# Editing an antibody against DNA polymerase III subunit delta

The starting design was an antibody Fv that sat on a mostly helical surface of Streptococcus DNA polymerase III subunit delta, held chiefly by its heavy chain. Every structure here is a computed model, and every binding outcome is a prediction drawn from those models.

Target (possibly a single domain): MVNQASFWTLVDESERLLTWLLAKKKESYLQVAKLASLVDDKEKQDQVLRILEVLCGQDLLQARIRQILQDLLEARKMWQANVSFQNAMEYLVLKEI

Starting design: VH: EVQLVESGGGLVQPGGSLRLSCAASGYIPFSYQMHWVRQAPGKGLEWIGGIHSAFGETIFSPKFKGRFTISADTSKNTAYLQMNSLRAEDTAVYYCARYDPDIYVLYWGQGTLVTVSS VL: DIQMTQSPSSLSASVGDRVTITCRASSSDSKYRLHWYQQKPGKAPKLLIYSTSNLQSGVPSRFSGSRSGTDFTLTISSLQPEDFATYYCQQFDRNGLWTTFGQGTKVEIK

Backbone model:
Amino acid sequence: MVNQASFWTLVDESERLLTWLLAKKKESYLQVAKLASLVDDKEKQDQVLRILEVLCGQDLLQARIRQILQDLLEARKMWQANVSFQNAMEYLVLKEI
Amino acid sequence: EVQLVESGGGLVQPGGSLRLSCAASGYIPFSYQMHWVRQAPGKGLEWIGGIHSAFGETIFSPKFKGRFTISADTSKNTAYLQMNSLRAEDTAVYYCARYDPDIYVLYWGQGTLVTVSS
Amino acid sequence: DIQMTQSPSSLSASVGDRVTITCRASSSDSKYRLHWYQQKPGKAPKLLIYSTSNLQSGVPSRFSGSRSGTDFTLTISSLQPEDFATYYCQQFDRNGLWTTFGQGTKVEIK
């Protein structure tokens, strides 16, 4: 039986990444690796990208969150251009910490 | 700072229903999870479940799945616990708690007492 | 899945005593995060220690937390009158799916 991370798990780990990016924690790289380990196909990777975008969209009054969203959208463009999910997300971390 | 106020507790007969509310205030970045925990008199803490208000997604302890539902109204920063088919063993103080995703902790309200008795 | 066994279930101590409470995890995980709460009668649990050893703001320094293997320990170095309460350990699964509480340790005045 193939185990897949639940939607709740993906949301929880995604919001943790955003929280750590906002706090500029270097541990954000470990959180990217965690998310990458939970999603093994493009559909799930897209789902995490959508989760991150929705979470950022909940609080656009914060300039740092708007900046994170801008960098996240760039990471999505990289991923759509066949950069691996982990590498695209590490770009986001590099830009934000 | 962060404040949580539960309400809606009271006396209810077995088989009855009750809806608890938890109003939250205070800002924690990306903190959208609200959880319910109960404590029967003289007993320990039991996690019931939670909701992520940005998505409406819920999670439950296996013990409570089915009779209890959790919902949220994001416009009011309020979570709800709907309890149906109540039994005497559901008598407890019900706490809501707000999750801080940075450090994996819950911040607790003061609780509301639910008494299920004839 | 991780089970927490808290001990002792109760203890009696005098003001000034050193008090030690243990939670044992069913498995070892170097990334495991465990929190300690204090609860007084009629009050909600209050966070004391988060992620094994980090003292929450406003909590007196006589409280400390540590880990040895699968054993997590809350220590009160010199018990004060306001410390008579029930203490709970709590874990959140690192994946966010579950939280479980220890059974509690009631600290009573001798």

Binder residues carry H: or L: for the heavy or light chain, target residues have no prefix, and numbering is sequential along each chain.

H:F30 and H:F55 lay on largely hydrophobic patches that shared L55. The target's W8 was surrounded by H:Q33, H:H35, H:H52, H:E57 and H:I59, while CDR-H3 ran along D12, R16, T19 and W20 to K25. Each new design was built on the best so far, called the reference, and compared with it.

## H:I59V

Under H:I59V, predicted affinity moved downward. Isoleucine in CDR-H2 had rested against W8, but valine, one carbon shorter, made no lasting contact. L:L97 met W8 instead, and H:D102 lost its backbone hydrogen bond to W20. The extra reach of isoleucine probably mattered.

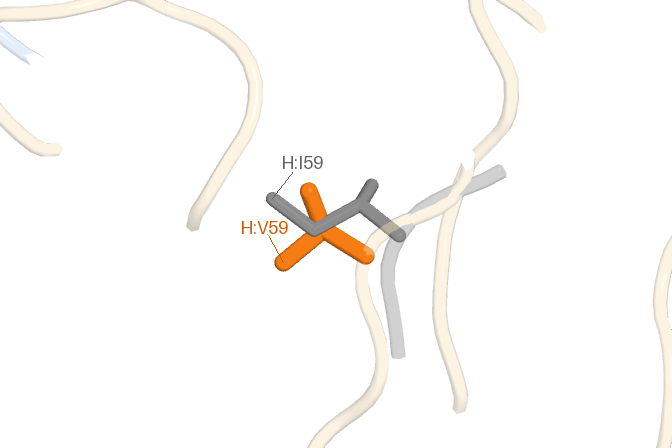
H:I59V with the old binder laid onto the new pose, the old side chain gray and the new one orange; target residues, blue in these close-ups, are too distant to appear. Throughout, dashed lines are the polar contacts of just the one model drawn; the text goes by what most predictions agree on, which may be fewer bonds.

## H:Y32W and H:F55Y

This pair was predicted to reduce affinity sharply. H:Y32 had leaned on L55 and Q58, and H:F55 on F7, V11, I51, V54 and L55. The variant could not be placed reliably, so its contacts are unknown. Extra bulk at H:32 or a hydroxyl in the greasy H:55 site could each have been responsible.

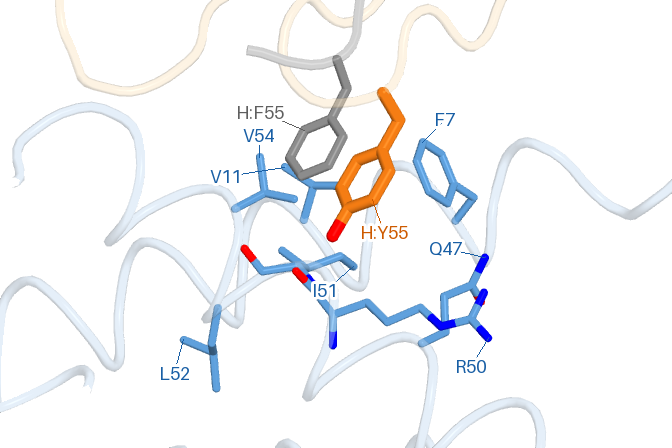
H:F55Y with target residues including F7, V11, I51 and V54.

## H:I103F

Predicted affinity following H:I103F turned out higher. Isoleucine at this CDR-H3 position had no persistent contact, and phenylalanine only brushed K25. Elsewhere, L:W98 settled against W8. So light a touch hardly explains the gain, and the ring may have acted indirectly by adjusting the loops. This design became the reference.

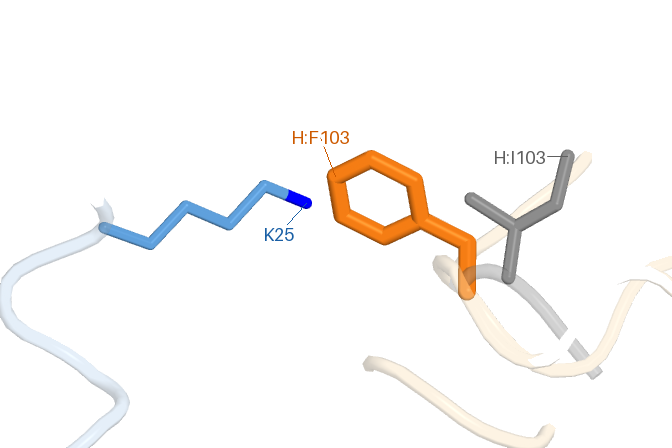
H:I103F beside the target's K25.

## L:N95S

Placed in the reference, L:N95S shifted modelled binding unfavorably. The CDR-L3 asparagine had made no regular contact, and serine merely grazed A5 and T9. H:H35 lost its contact with W8, hinting that the edit disturbed the fit around that tryptophan.

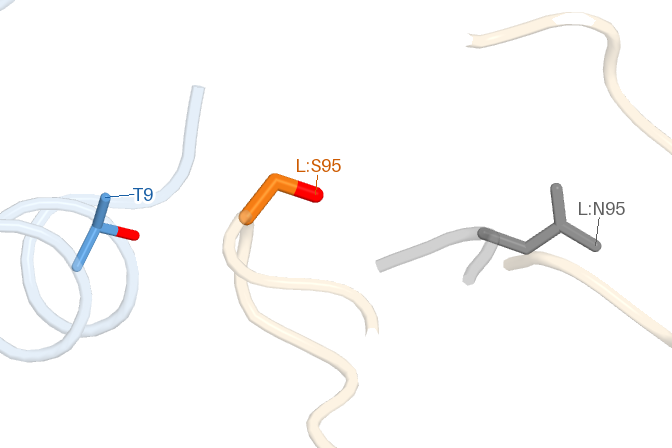
L:N95S near the target's T9, with the old binder laid onto the new pose.

## H:Y32A, H:I59T, H:Y99F and L:Y32H

With these edits, predicted binding came out far weaker than for the reference. No dependable pose emerged. Alanine removed the ring that had met L55 and Q58, threonine shortened a W8 partner, and phenylalanine lacked the hydroxyl suited to H:Y99's hydrogen bonds with D12 and R16. L:Y32 had not engaged the target. The cost cannot be assigned to one edit.

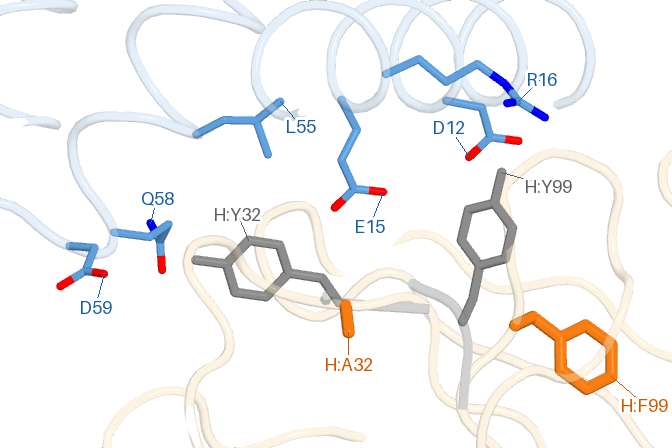
H:Y32A and H:Y99F with the target's D12, E15, R16, L55, Q58 and D59.

## H:Y32R and H:Y104G

Under these edits, computed affinity fell steeply. Arginine only skimmed E15, Q58 and D59, giving up the tyrosine's contact with L55. Glycine abandoned both the packing and the hydrogen bond that H:Y104 had made with R16.

The pose shifted, and although H:D102 formed a salt bridge with R16, H:Y99 lost its bond to that arginine and H:H35 left W8. The new charge pair apparently could not make up for the missing rings.

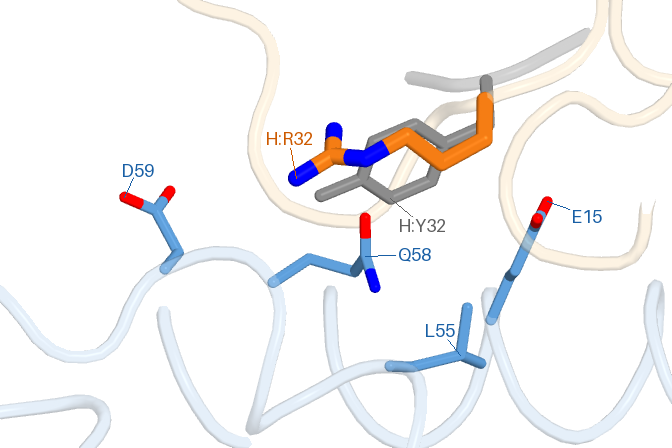
H:Y32R with the target's E15, L55, Q58 and D59.

## H:I51V and H:P101H

This variant was modelled as an affinity-reducing change. H:51 lightly touched W8 both before and after. Proline in CDR-H3 had rested on E15 and made a backbone hydrogen bond to R16, whereas histidine spread over D12, E15, R16 and T19 and bonded to E15.

Meanwhile, H:Y99 lost its bond to D12, and both H:F30 and H:D102 left T19. The larger side chain may have won its contacts at its neighbors' expense, though it was not tested alone.

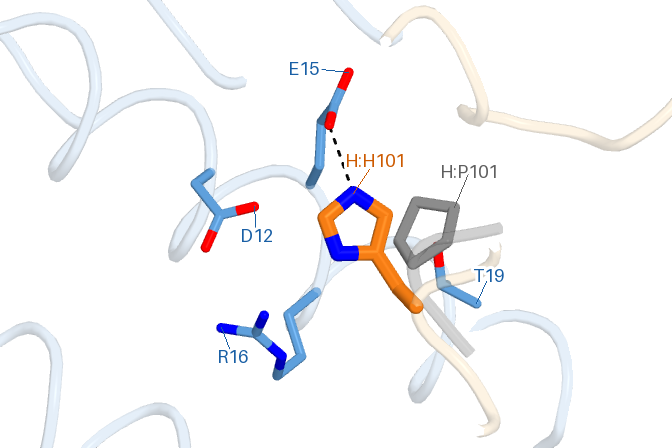
H:P101H among the target's D12, E15, R16 and T19.

## L:L97G

Predicted affinity following L:L97G turned out much lower. Leucine had no lasting contact in the reference, and glycine only grazed W8. Yet H:H35 and L:W98 both lost W8, H:Q33 lost its bond to E15, and L:R94 approached the similarly charged R16. L:N95 did gain a backbone bond to T9. Leucine may have supported a CDR-L3 shape that flexible glycine could not hold.

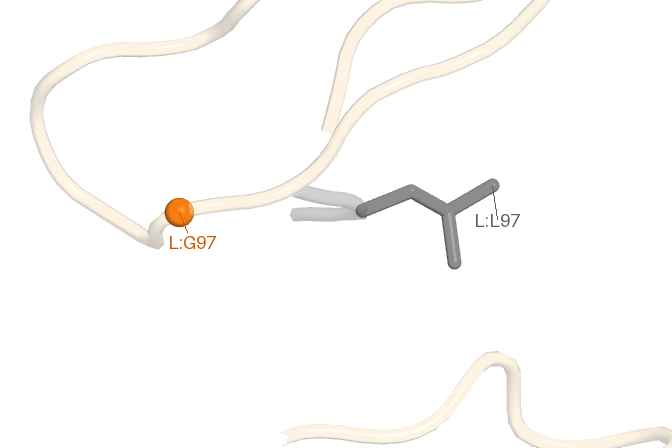
L:L97G with the old binder laid onto the new pose and no target residue near enough to draw.

## L:W98I and L:T99S

In the reference, these edits shifted computed binding strongly for the worse. L:W98 had lain against W8, but isoleucine did not, and H:H35 also lost that contact. L:99 stayed clear of the target with either residue. Losing the broad aromatic face is the likelier cause, although the edits were not separated.

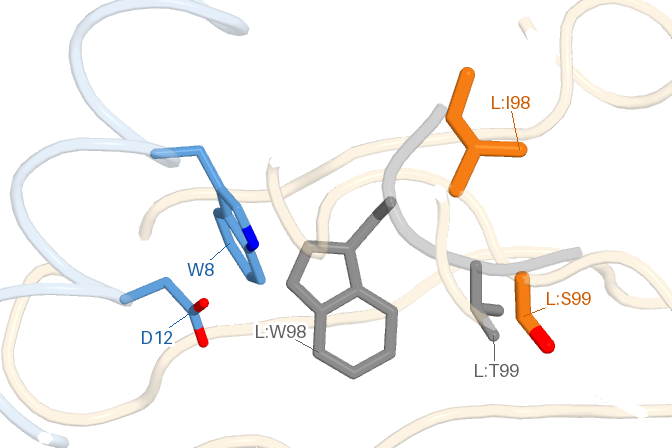
L:W98I and L:T99S with the target's W8 and D12.

## H:Y99M, H:D102E, H:Y104R and L:W98L

With this set, binding was predicted to be far weaker than for the reference. Methionine dropped H:Y99's bonds to D12 and R16, arginine at H:104 no longer engaged R16, and leucine at L:98 left W8. H:D102 had reached T19, W20 and K25, while its replacement only brushed R16. Removing several aromatic supports probably unsettled the interface, so this said little about glutamate itself.

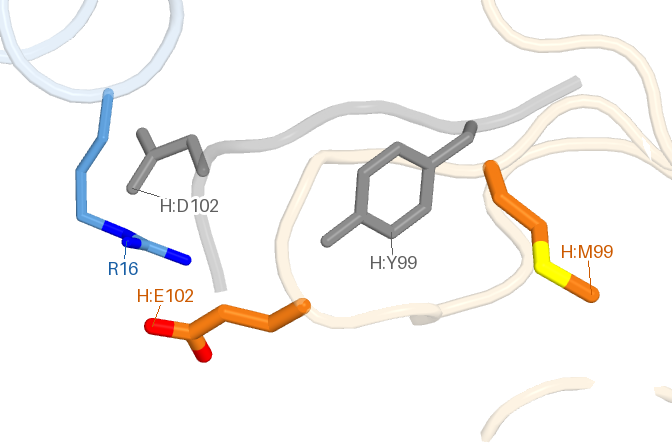
H:D102E and H:Y99M with the target's R16 and the old binder laid onto the new pose.

## L:F92Y

Under L:F92Y, modelled affinity moved downward. Neither ring steadily touched the target. Even so, L:L97 met W8 while H:H35 and L:W98 left it, H:Q33 lost E15, and L:R33 drew near the positive R16. The added hydroxyl may have disturbed packing within the antibody.

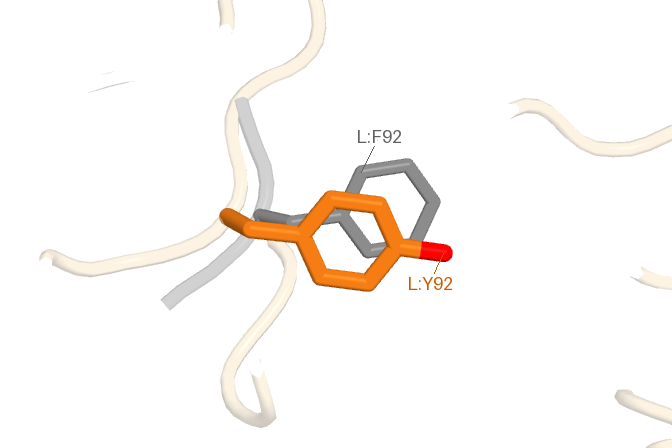
L:F92Y with the old binder laid onto the new pose and no target residue within drawing range.

## H:Y27R, H:F55T, L:G96S and L:L97Y

This combination was predicted to be strongly affinity-reducing. The model could not settle on a trustworthy pose. H:Y27 had packed and hydrogen-bonded with D59 and Q62, while neither light-chain residue had a steady contact. Small, polar threonine seems a poor substitute for H:F55 on its hydrophobic patch, but any of the edits could have contributed.

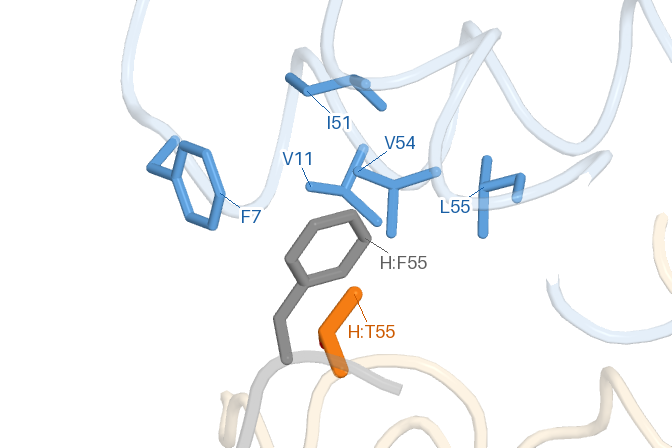
H:F55T laid onto the earlier design's pose, with the target's F7, V11, I51, V54 and L55.

## H:Y99L

Computed affinity following H:Y99L turned out far lower. Leucine could not reproduce the hydrogen bonds to D12 and R16 and made no persistent contact. H:Q33 lost E15 and H:H35 lost W8, despite a new salt bridge between H:D102 and R16. This single edit suggests that the tyrosine's reach and hydroxyl were important, consistent with the designs carrying phenylalanine or methionine here.

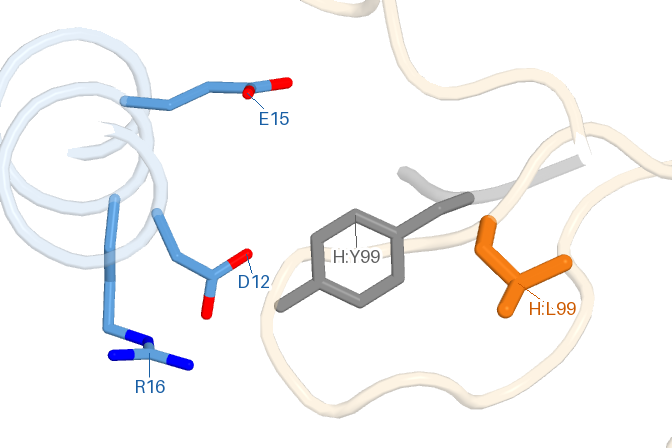
H:Y99L with the target's D12, E15 and R16.

## H:E57I, H:D102E, L:K31D and L:R33V

Placed in the reference, these edits shifted predicted binding favorably. Isoleucine kept the contacts with F7 and W8, offering those rings a nonpolar partner. Glutamate at H:102 retained the K25 salt bridge and lay along T19, W20 and K25, this time with the surrounding aromatics intact.

In CDR-L1, L:K31 had made no steady contact, whereas aspartate formed a salt bridge with K34. L:33 remained out of contact, but valine removed another positive charge. L:R94 gained a hydrogen bond to Q31, though it neared R16, and L:N95 bonded to K34. Better charge matching plausibly helped, but no edit was isolated. The whole set entered the reference.

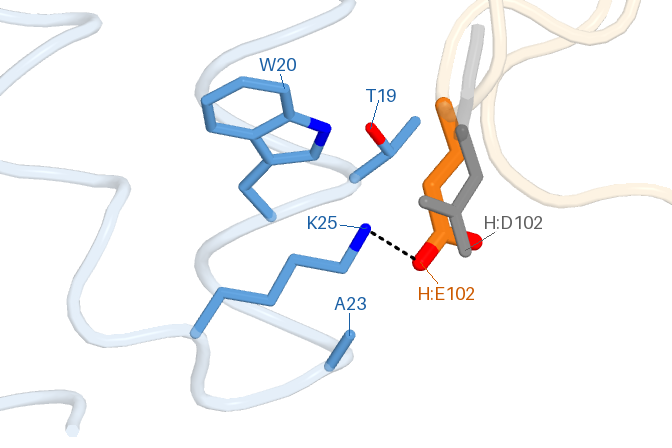
H:D102E with the target's T19, W20, A23 and K25.

## H:I57Y and L:D31M

With this pair, modelled binding came out much weaker than for the reference. Tyrosine kept W8 but lost F7, and methionine gave up the K34 salt bridge. H:Q33 also lost its bonds to D12 and E15, and H:I59 left W8. Crowding around the tryptophan and the missing charge pair are both plausible causes.

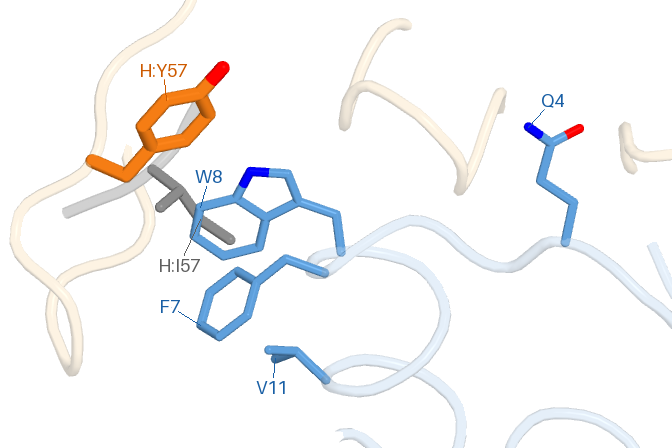
H:I57Y with the target's Q4, F7, W8 and V11.

## H:P29A, H:F30Y, L:R94L and L:G96P

Under these edits, predicted affinity declined. Alanine lost the proline's contact with L22. Tyrosine at H:30 kept L22 and I65 but traded L18, T19 and L55 for D59 and Q62, bonding to Q62 as H:Y27 lost its bonds to both. The hydroxyl may have drawn the ring toward this polar edge.

Leucine at L:94 removed positive charge near R16 and K34, but also a salt bridge to E13 and the Q31 bond. L:96 touched the target only lightly with either residue. The individual costs remain unresolved.

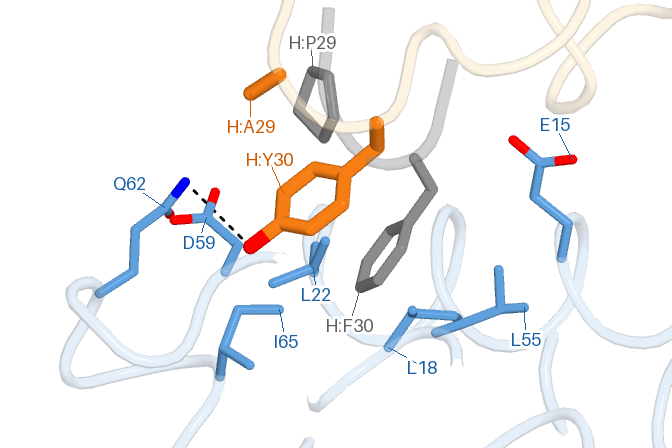
H:F30Y and H:P29A with target residues including L18, L22, L55, D59, Q62 and I65.

## H:F30Y, H:Q33K, H:F55L and L:D31S

This variant was computed to reduce affinity greatly. Its pose was too uncertain to read. The edits altered both phenylalanines on the hydrophobic patches, replaced the glutamine that had bonded to D12 and E15, and removed the charge paired with K34. Whatever attraction lysine offered those acids apparently did not rescue the combination.

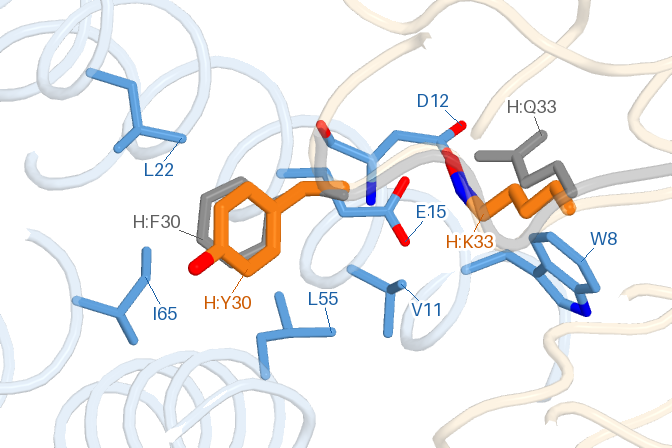
H:F30Y and H:Q33K with target residues including W8, D12, E15, L22, L55 and I65.

## H:A54V and H:Y104W

Predicted affinity following these edits turned out higher. Valine in CDR-H2 kept the alanine's contact with Q58. Tryptophan gave up the tyrosine's hydrogen bond to R16 but still lay against it, and also reached W20. A broad ring suits both arginine and tryptophan neighbors, which may explain the gain, although valine could share the credit. Both edits were kept.

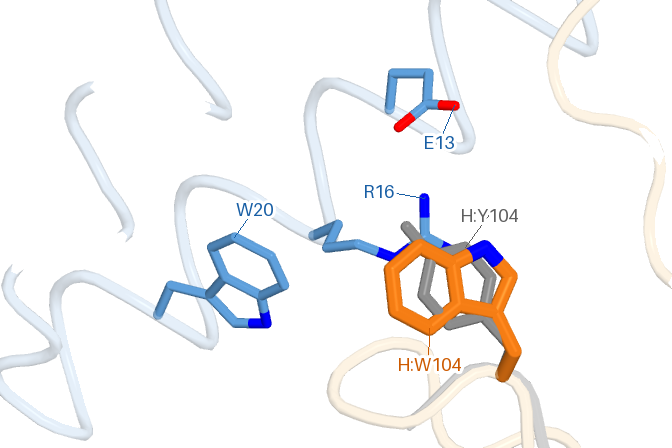
H:Y104W with the target's E13, R16 and W20.

## The final design

That last design was the best overall, with a confidently modelled interface and predicted binding far stronger than at the start. It carried H:A54V, H:E57I, H:D102E, H:I103F, H:Y104W, L:K31D and L:R33V.

Final design: VH: EVQLVESGGGLVQPGGSLRLSCAASGYIPFSYQMHWVRQAPGKGLEWIGGIHSVFGITIFSPKFKGRFTISADTSKNTAYLQMNSLRAEDTAVYYCARYDPEFWVLYWGQGTLVTVSS VL: DIQMTQSPSSLSASVGDRVTITCRASSSDSDYVLHWYQQKPGKAPKLLIYSTSNLQSGVPSRFSGSRSGTDFTLTISSLQPEDFATYYCQQFDRNGLWTTFGQGTKVEIK

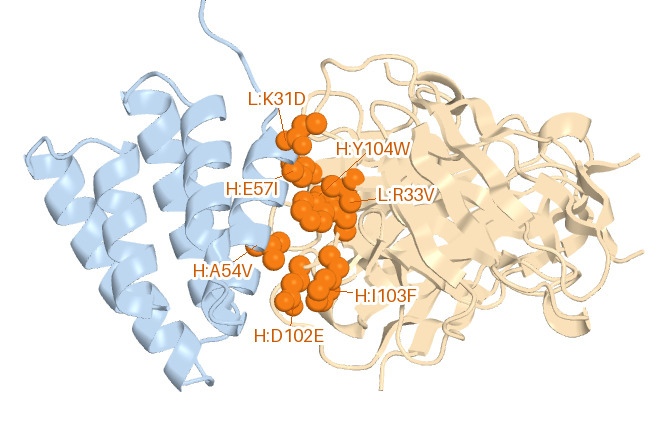
The final complex, with the target pale blue, the binder pale orange and side chains changed from the start shown as orange spheres.

## What this target wants

The predictions favored phenylalanines at H:30 and H:55 for the hydrophobic patches, with H:Y32 against L55 and Q58, though these positions were only changed in combinations. They also favored a snug enclosure for W8, built from H:Q33, H:H35, H:H52, L:W98 and isoleucines at H:57 and H:59.

On the polar surface, the preferred designs kept H:Y99 bonded to D12 and R16, H:Q33 to D12 and E15, and H:Y27 to D59 and Q62. They had proline at H:101, phenylalanine at H:103, a broad aromatic at H:104 over R16 and W20, and acids at H:102 and L:31 facing K25 and K34.

The models argued against replacing H:Y99, shortening H:I59, stripping aromatic contacts or adding hydroxyls to the paired phenylalanines. They also discouraged treating CDR-L3 as spare room: single edits at L:92, L:95 and L:97, none then in steady contact with the target, each weakened predicted binding and parted H:H35 from W8.